Designing a minibinder for a Bacillota metallopeptidase

The target is a metallopeptidase family protein from Bacillota, possibly just one domain of it.

Target sequence: MADKYGRLDEFEEILNEIYREVPEEFYEGLNLGVVIDEEVNYHPKGQDGDLINLGAYQRGPLGRGIIIYYGSFMELFGFLQREALKEEVRKTFIHELTHHRESLAHYADLEVEDAEFLKSYEEAKKL

The starting design is a minibinder of 63 residues: NVEEYPSGPRRRGGPSPEERLEQAIREAYDDVLERAIELGSVAAFHELYEEARQEIREALRAQ

Predicted complex (target, then binder):
């Protein structure tokens, strides 16, 4: 199937540039690497496709990896020029890599505490 | 048994007011990683992350 958006080679170049801008030690334990998925990833709770996932961090029996959804980027940011598109891709890439670093440091328990605190804060702000 | 941690879905019209607070908090932690990358140090990530976490919790309590 041909790339219906026509920017996949550019997207791969952008992601490679971003990957090389991060020191190697930040990738320790990311044995599944960074994978481009060409599809759009719609969030199941979205209405008429208005909620879209740009990337994901995976952790499972086979290891740890990052997925970047090319189709999702094209649906939301396909109108952007290369420089602006790279900025958006970098934001998502950094976010997924942050999950990786959090997971390795076992911040999951602290993240639960922070989520509970944020939830209490939001409830106090109701009304 | 695969756990996925998506980057948080993006709404086509931009984030809602409630989503903006969550996004700002997540962006603060993402900024910690950017800072650690600039320093070239994974160890710096750990220290800066805890500092950011404490500052965010204090800011939310002061509301």
């Amino acid at each position: 199937m041909a790339d219906k958006y026509g920017r996949l080679d550019e997207f791969e170049e952008i992601l490679n540039e971003i990957y090389r801008e991060v020191p190697e030690e930040f990738y320790e334990g990311l044995n599944l690497g960074v994978v481009i998925d060409e599809e759009v990833n719609y969030h199941p709770k979205g209405q008429d496709g208005d909620l879209i996932n740009l990337g994901a961090y995976q952790r499972g029996p086979l290891g740890r990896g990052i997925i970047i959804y090319y189709g999702s980027f094209m649906e939301l940011f396909g109108f952007l020029q290369r420089e602006a598109l790279k900025e958006e891709v970098r934001k998502t890439f950094i976010h997924e890599l942050t999950h990786h670093r959090e997971s390795l440091a076992h911040y999951a328990d602290l993240e639960v505490e922070d989520a509970e605190f944020l939830k209490s804060y939001e409830e106090a702000k109701k009304l | 048994n695969v756990e996925e941690y998506p980057s948080g879905p993006r709404r086509r019209g931009g984030p809602s007011p409630e989503e903006r607070l969550e996004q700002a908090i997540r962006e603060a932690y993402d900024d910690v990683l950017e800072r650690a990358i600039e320093l070239g140090s994974v160890a710096a990530f750990h220290e800066l992350y805890e500092e950011a976490r404490q500052e965010i919790r204090e800011a939310l309590r002061a509301q």

The site combines an exposed target strand, Leu51 to Arg59, with nearby helices bearing Phe26, His95, Asp114 and Phe117. The binder lays an extended segment along the strand and sets two helices against the rest. All structures here are modelled, and every effect on binding is a computational judgement of the modelled interface, with nothing measured. Mutations are always in the binder, and each design is compared with the reference, the best design so far.

What happens with Arg26 to Thr and Gln63 to Leu? Arg26, in the first helix, rests on target His95, and the terminal Gln63 grazes target Tyr121. Computed binding is about the same. Thr26 still meets His95 and Leu63 stays peripheral, so neither original side chain seems essential.

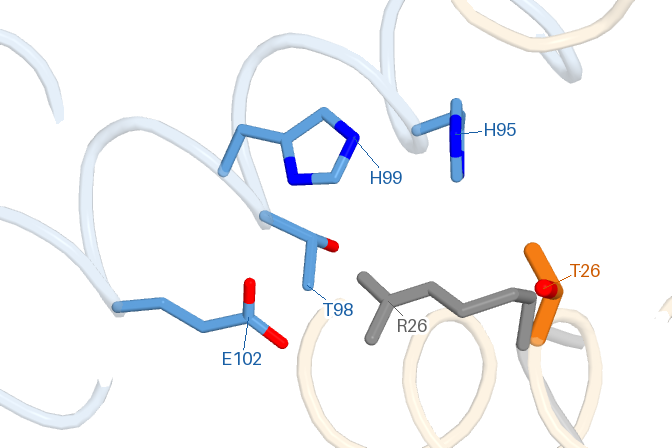
Arg26 to Thr near target His95 and Thr98, with the old side chain gray, the new one orange and target residues blue. Only one of the repeated predictions is pictured each time, with dashes for its possible hydrogen bonds; the text follows the consensus of the predictions, so the two can differ.

How about Phe45 to Glu with Arg61 to Leu? In the second helix, Phe45 lies against target Arg101 and Arg61 against target Phe117. The design is predicted to bind far worse. Glu45 forms a salt bridge with Arg101, while Leu61 has no lasting contact. The new charge pair may be a poor exchange for an aromatic ring, though either mutation could be responsible.

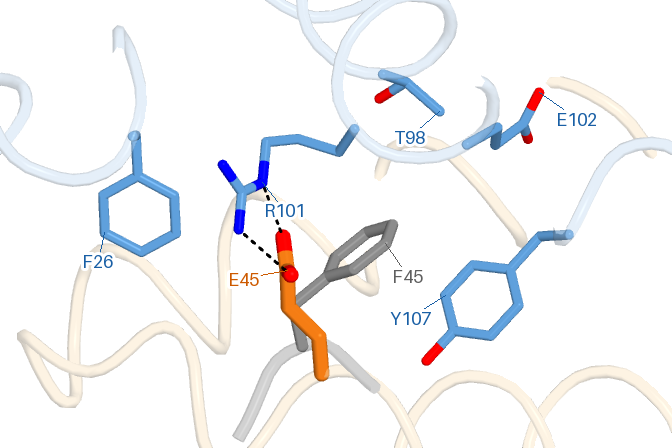
Phe45 to Glu beside target Phe26 and Arg101.

What do Arg11 to Phe and Glu34 to Asp do? Arg11, on the binder's strand, makes a salt bridge to target Asp50 and touches target Leu51. Glu34, in the first helix, pairs with target Arg90 and touches target Ile94. The mutations are predicted to weaken binding. The nonpolar contacts survive, but both salt bridges go, which plausibly explains the decline.

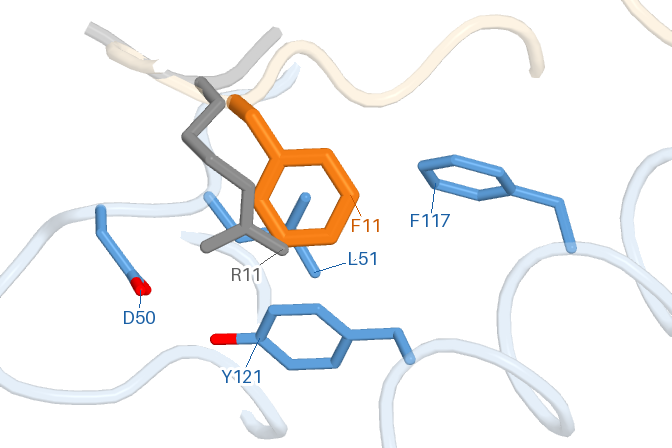
Arg11 to Phe near target Asp50 and Leu51.

What follows from Ser7 to Tyr and Leu33 to Asn? Ser7, just before the strand, hydrogen-bonds to target Gly55, His95 and Glu96. Leu33, in the first helix, sits among target Phe26, Ile94, Leu97 and Thr98. Computed binding drops sharply, and the binder cannot be placed reliably. Tyrosine may be too bulky or asparagine too polar for its surroundings, but their effects cannot be separated.

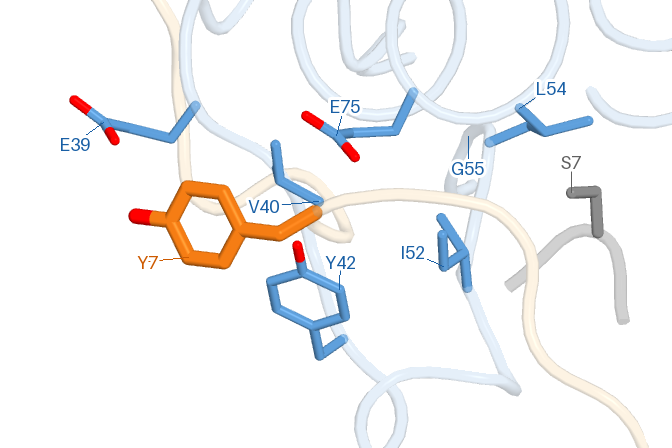
Ser7 to Tyr, laid onto the earlier design's pose, with target Ile52, Leu54 and Gly55.

And Arg12 to His with Arg61 to Tyr? Just past the strand, Arg12 hydrogen-bonds to the backbone of target Gly49, Asp50 and Glu75 and forms a salt bridge with Glu75, while Arg61 leans on target Phe117. Binding is predicted to weaken. His12 touches target Ile52 and Leu76 but loses the polar network, probably being too short and mostly uncharged. Tyr61 finds no stable partner and may share the cost.

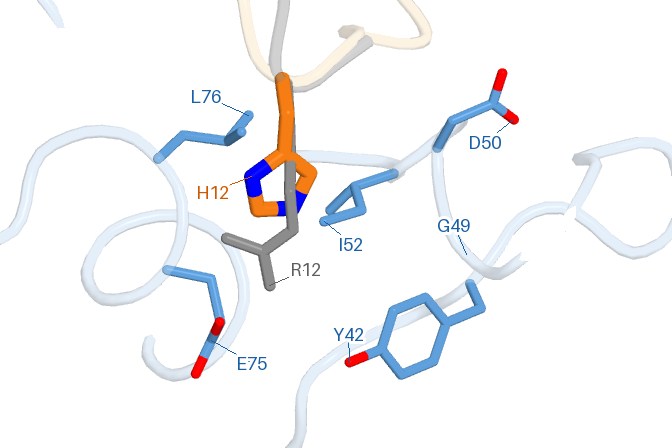
Arg12 to His among target Gly49, Asp50, Glu75 and Leu76.

What comes of Leu33 to Phe and Glu34 to Arg? Leu33 occupies the largely nonpolar patch around target Phe26 and Ile94, and Glu34 pairs with target Arg90. This design is predicted to bind much worse. Phe33 keeps the leucine's neighbours and reaches target Arg101, while Arg34 loses the salt bridge. Contacts also shift along the binder's extended segment, suggesting that the larger ring may disturb the overall fit.

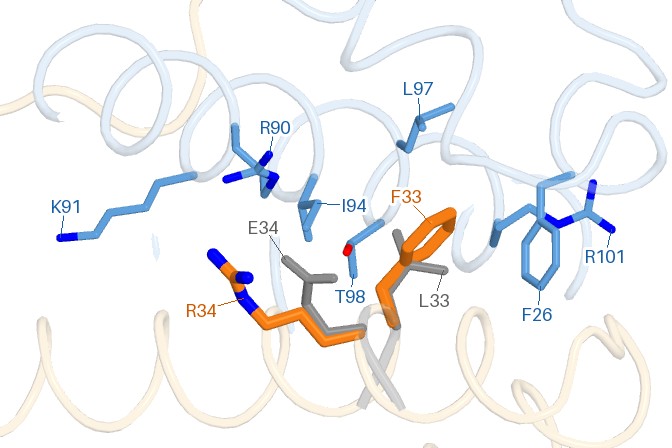
Leu33 to Phe and Glu34 to Arg near target Phe26, Arg90, Ile94 and Leu97.

How do Gly8 to Ser and Arg10 to Tyr fare? Both lie on the strand, where Gly8 has no consistent contact. Arg10 pairs with the backbone of target Ile52, touches target Leu54 and Leu76, and makes a salt bridge to target Glu88. Computed binding goes up, and this design becomes the reference. Ser8 hydrogen-bonds to the Leu54 backbone and to target Glu96, while Tyr10 trades the salt bridge for contact with target Phe77. Firmer strand pairing, a ring in nonpolar surroundings, or both could account for the gain.

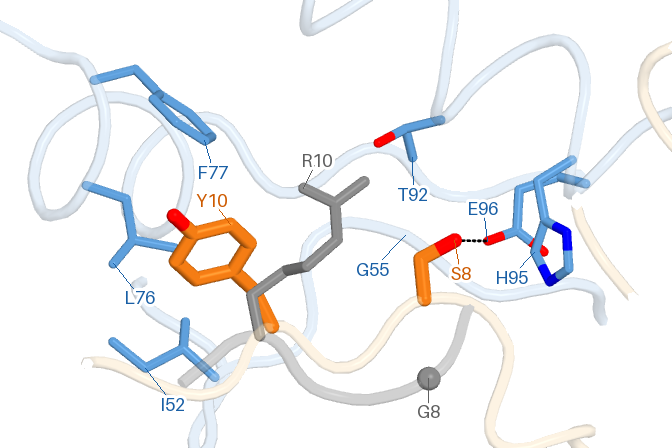
Gly8 to Ser and Arg10 to Tyr near target Ile52, Leu76, Phe77 and Glu96.

What about Glu22 to Tyr and Glu34 to Pro? In the first helix, Glu22 touches target Leu118 and Glu34 pairs with target Arg90. The design is predicted to bind worse. Tyr22 meets target Glu116, Phe117 and Ser120 instead, and binder Leu21 and Ile25 lose Leu118. That rearrangement may be costly, as may a proline that drops the salt bridge and interrupts helical hydrogen bonding.

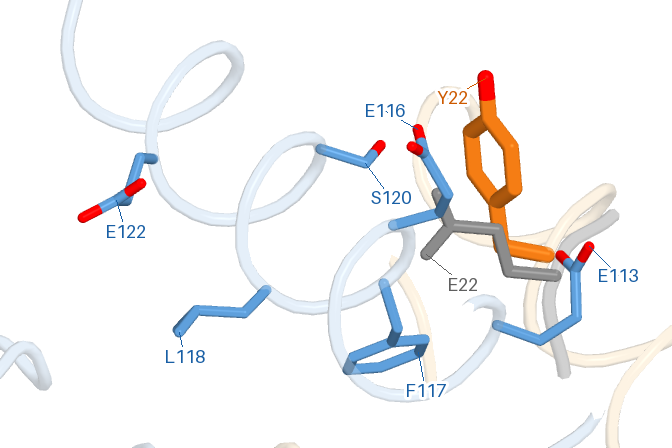
Glu22 to Tyr near target Glu116, Phe117, Leu118 and Ser120.

What is the effect of Glu3 to Tyr with Arg26 to Met? Glu3, in the leading loop, now only brushes target Tyr57 to Arg59, and Arg26 rests on target His95. Computed binding hardly moves. Tyr3 makes a backbone hydrogen bond to Arg59, and Met26 keeps the His95 contact. Both positions appear tolerant.

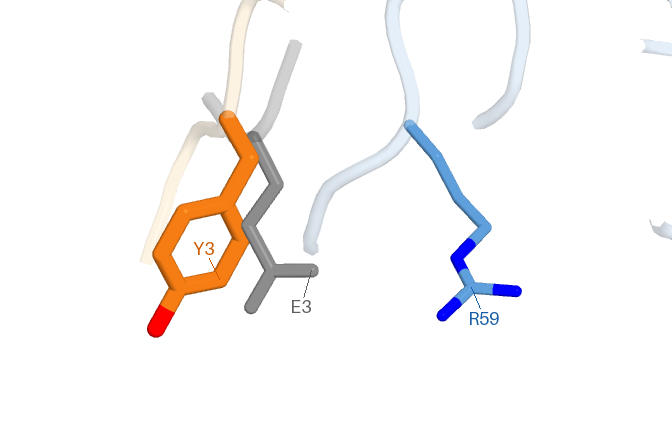
Glu3 to Tyr beside target Arg59.

How does the strand respond to Pro9 to Leu and Tyr10 to Arg? Pro9 touches target Leu51, and Tyr10 lies against target Leu54, Leu76 and Phe77. Predicted binding is essentially unchanged. Leu9 reaches further, including to target Phe117 and Leu118, while Arg10 loses Phe77. This hints that Ser8 supplied the earlier gain, although Leu9 could be compensating for the lost tyrosine.

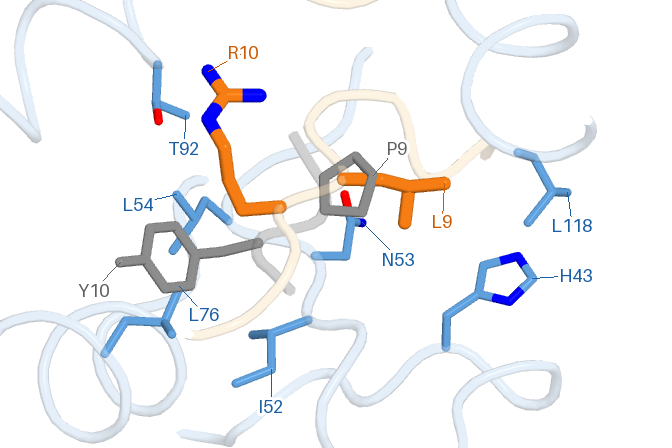
Pro9 to Leu and Tyr10 to Arg near target His43, Leu54, Leu76 and Leu118.

Where do Glu4 to Arg and Arg57 to Tyr lead? Glu4, in the leading loop, skims target Tyr57. Arg57, in the second helix, forms a salt bridge with target Asp114 and touches target Phe117. Computed binding stays level. Arg4 reaches target Ile67, and Tyr57 of the binder hydrogen-bonds to Asp114 while retaining Phe117, so a neutral donor can apparently stand in for the charge.

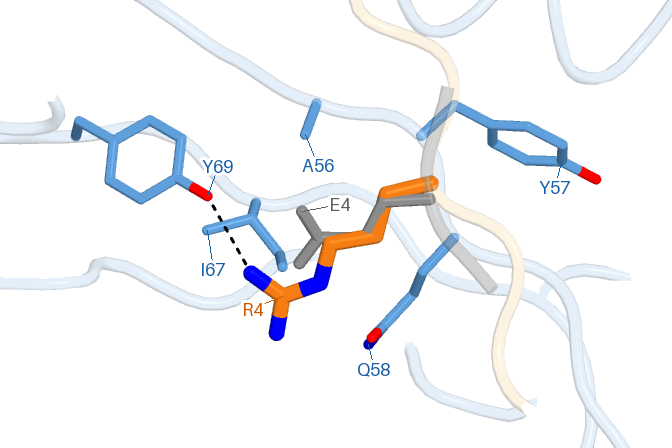
Glu4 to Arg near target Tyr57, Gln58 and Ile67.

What happens with Val2 to Asp and Arg26 to Glu? Val2, in the leading loop, touches target Gln58, and Arg26 rests on target His95. The pair is predicted to strengthen binding, making this design the reference. Asp2 only grazes target Gly60, and Glu26 still meets His95. The contacts do not explain the improvement, and neither mutation can be credited alone.

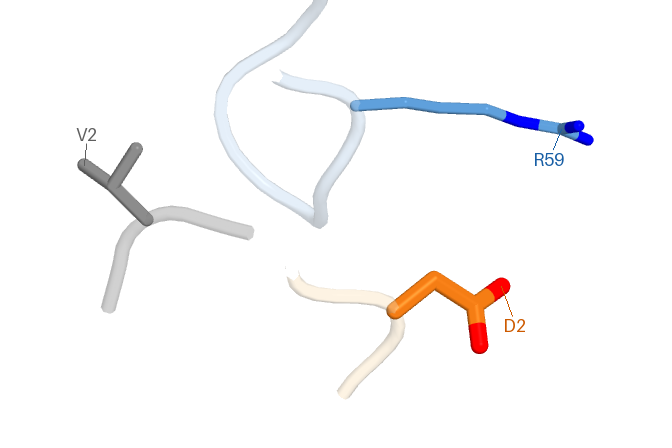
Val2 to Asp near target Arg59, with the old binder laid onto the new pose.

What do Glu3 to Arg and Glu34 to Arg bring? Glu3 is in faint contact with target Arg59, and Glu34 pairs with target Arg90. The prediction shows no clear change in binding. Arg3 bonds to the Arg59 backbone, Arg34 keeps only target Ile94, and binder Ser8 loses its hydrogen bonds, so those bonds are not always decisive. The Arg90 salt bridge looks dispensable, which casts suspicion on Phe33 in the earlier design with Arg34.

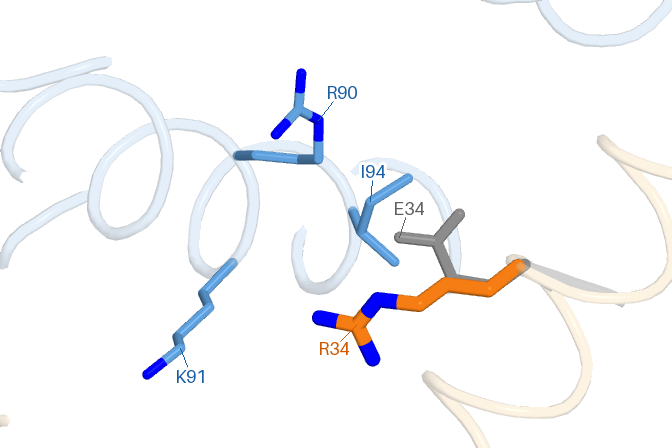
Glu34 to Arg beside target Arg90 and Ile94.

How about Ser8 to Thr with Arg11 to Met? Ser8 fits against target Leu54 and Gly55, bonding to their backbones and to target Glu96, while Arg11 pairs with target Asp50. Computed binding goes down steeply. Thr8 keeps its bonds to Leu54 and Glu96 but loses Gly55, perhaps because its extra methyl crowds the strand. Met11 gives up the salt bridge, as Phe11 did, so that loss probably contributes.

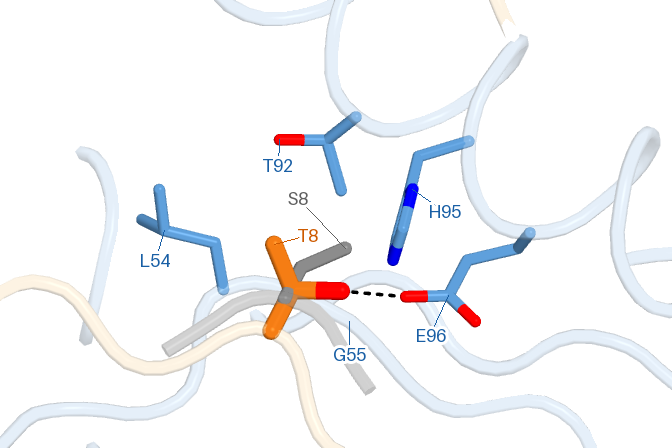
Ser8 to Thr near target Leu54, Gly55, His95 and Glu96.

And Glu3 to Asp with Glu4 to Phe? Glu3 scarcely reaches target Arg59, and Glu4 has no regular partner. The design is predicted to bind about as well as the reference. Asp3 bonds to the Arg59 backbone, and Phe4 settles against target Ala56, Gln58 and Ile67. Added contacts in this loop seem to count for little, perhaps because it is flexible.

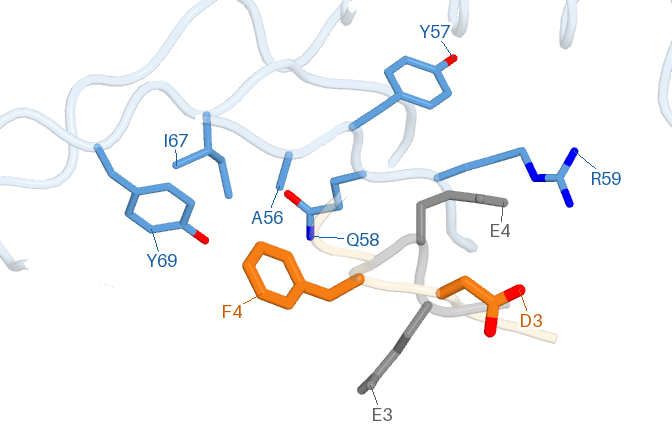
Glu3 to Asp and Glu4 to Phe near target Ala56, Gln58, Arg59 and Ile67.

What follows from Ile25 to Arg and Asp30 to Glu? In the first helix, Ile25 touches target Leu118, and Asp30 hydrogen-bonds to target His95 and Thr98. These mutations are predicted to weaken binding. Arg25 and binder Leu21 both lose Leu118, and Glu30 keeps His95 but not Thr98. A charge may suit the leucine poorly, and the longer acid may overshoot the threonine.

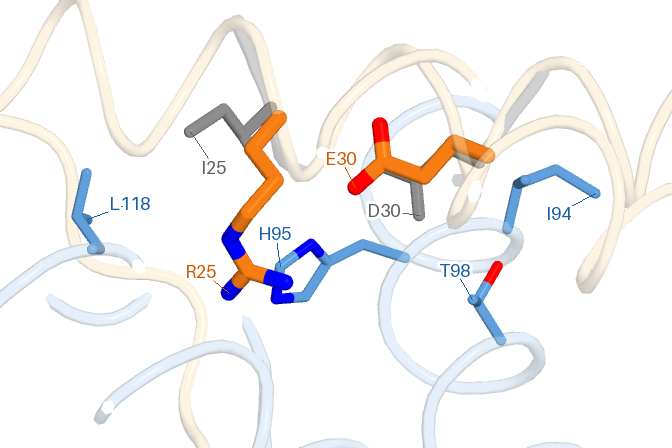
Ile25 to Arg and Asp30 to Glu near target His95, Thr98 and Leu118.

What comes of Glu34 to Asp and Glu50 to Asp? Glu34 pairs with target Arg90, and Glu50, in the second helix, just reaches target Leu110. Computed binding holds steady. Asp34 preserves the salt bridge here, and Asp50 of the binder hydrogen-bonds to target Tyr107. Since Asp34 is tolerated, Phe11 is the likelier cause of the earlier decline when the two came together.

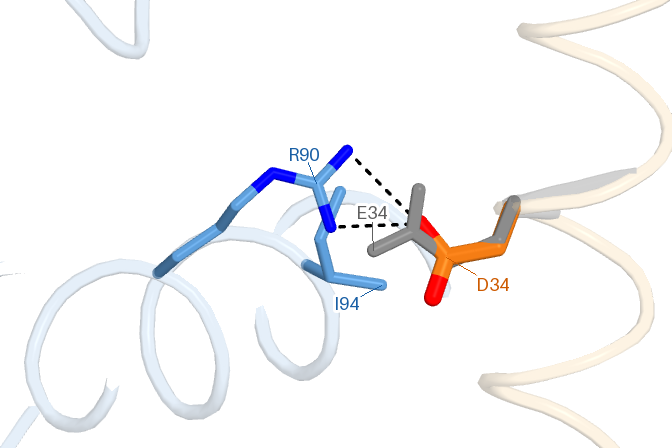
Glu34 to Asp beside target Arg90 and Ile94.

How do Asp2 to Thr and Ser7 to Gly fare? Asp2 grazes target Gly60, and Ser7 hydrogen-bonds to target Gly55, His95 and Glu96. Predicted binding is about the same. Thr2 stays marginal, and Gly7 keeps only the backbone pairing with Gly55. The serine hydroxyl thus seems optional, as does an acid at binder position 2.

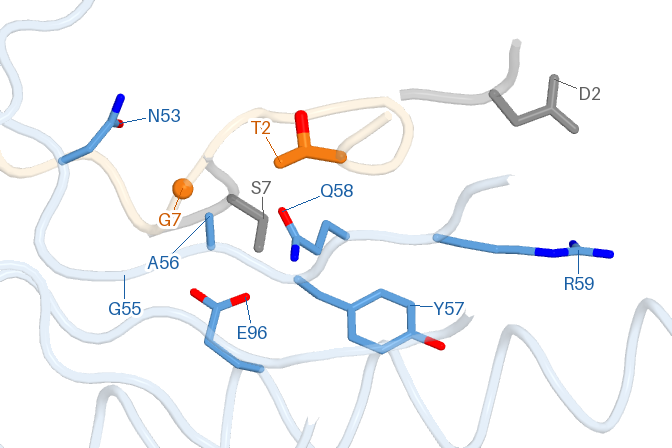
Asp2 to Thr and Ser7 to Gly near target Gly55, Arg59 and Glu96.

The best design overall carries Gly8 to Ser, Arg10 to Tyr, Val2 to Asp and Arg26 to Glu. It is predicted to bind better than the start, with a confidently modelled interface.

Final sequence: NDEEYPSSPYRRGGPSPEERLEQAIEEAYDDVLERAIELGSVAAFHELYEEARQEIREALRAQ

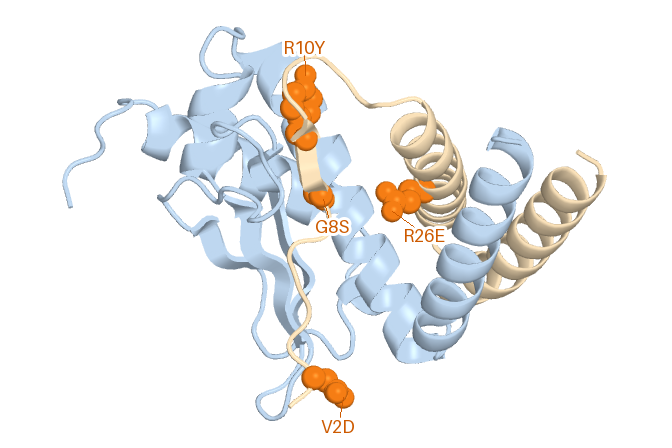
The final complex, with the target pale blue, the binder pale orange and side chains that differ from the start as orange spheres.

What does this target want from a binder? Because mutations came in pairs, individual preferences remain inferences. The predictions favor a strand paired with the backbone of target Asp50 to Gly55, with a small residue at binder position 7 and serine at 8, near target Glu96. Tyrosine or arginine can serve at binder position 10, against target Leu54 and Leu76. Binder Arg11 and Arg12 are best kept for target Asp50 and Glu75.

On the binder's helices, the predictions favor Ile25 against target Leu118, the short Asp30 at target His95 and Thr98, and Leu33 in the patch around target Phe26. They also favor keeping binder Phe45 on target Arg101 and binder Arg61 on target Phe117, with a hydrogen-bond donor at binder position 57 for target Asp114. Binder positions 2 to 4, 26 and 34 accept more variety, though proline at 34 is suspect. The changes to avoid are added bulk at binder positions 7, 8 and 33, polar replacements at 25, 33 and 45, and removal of the arginines at 11 and 12.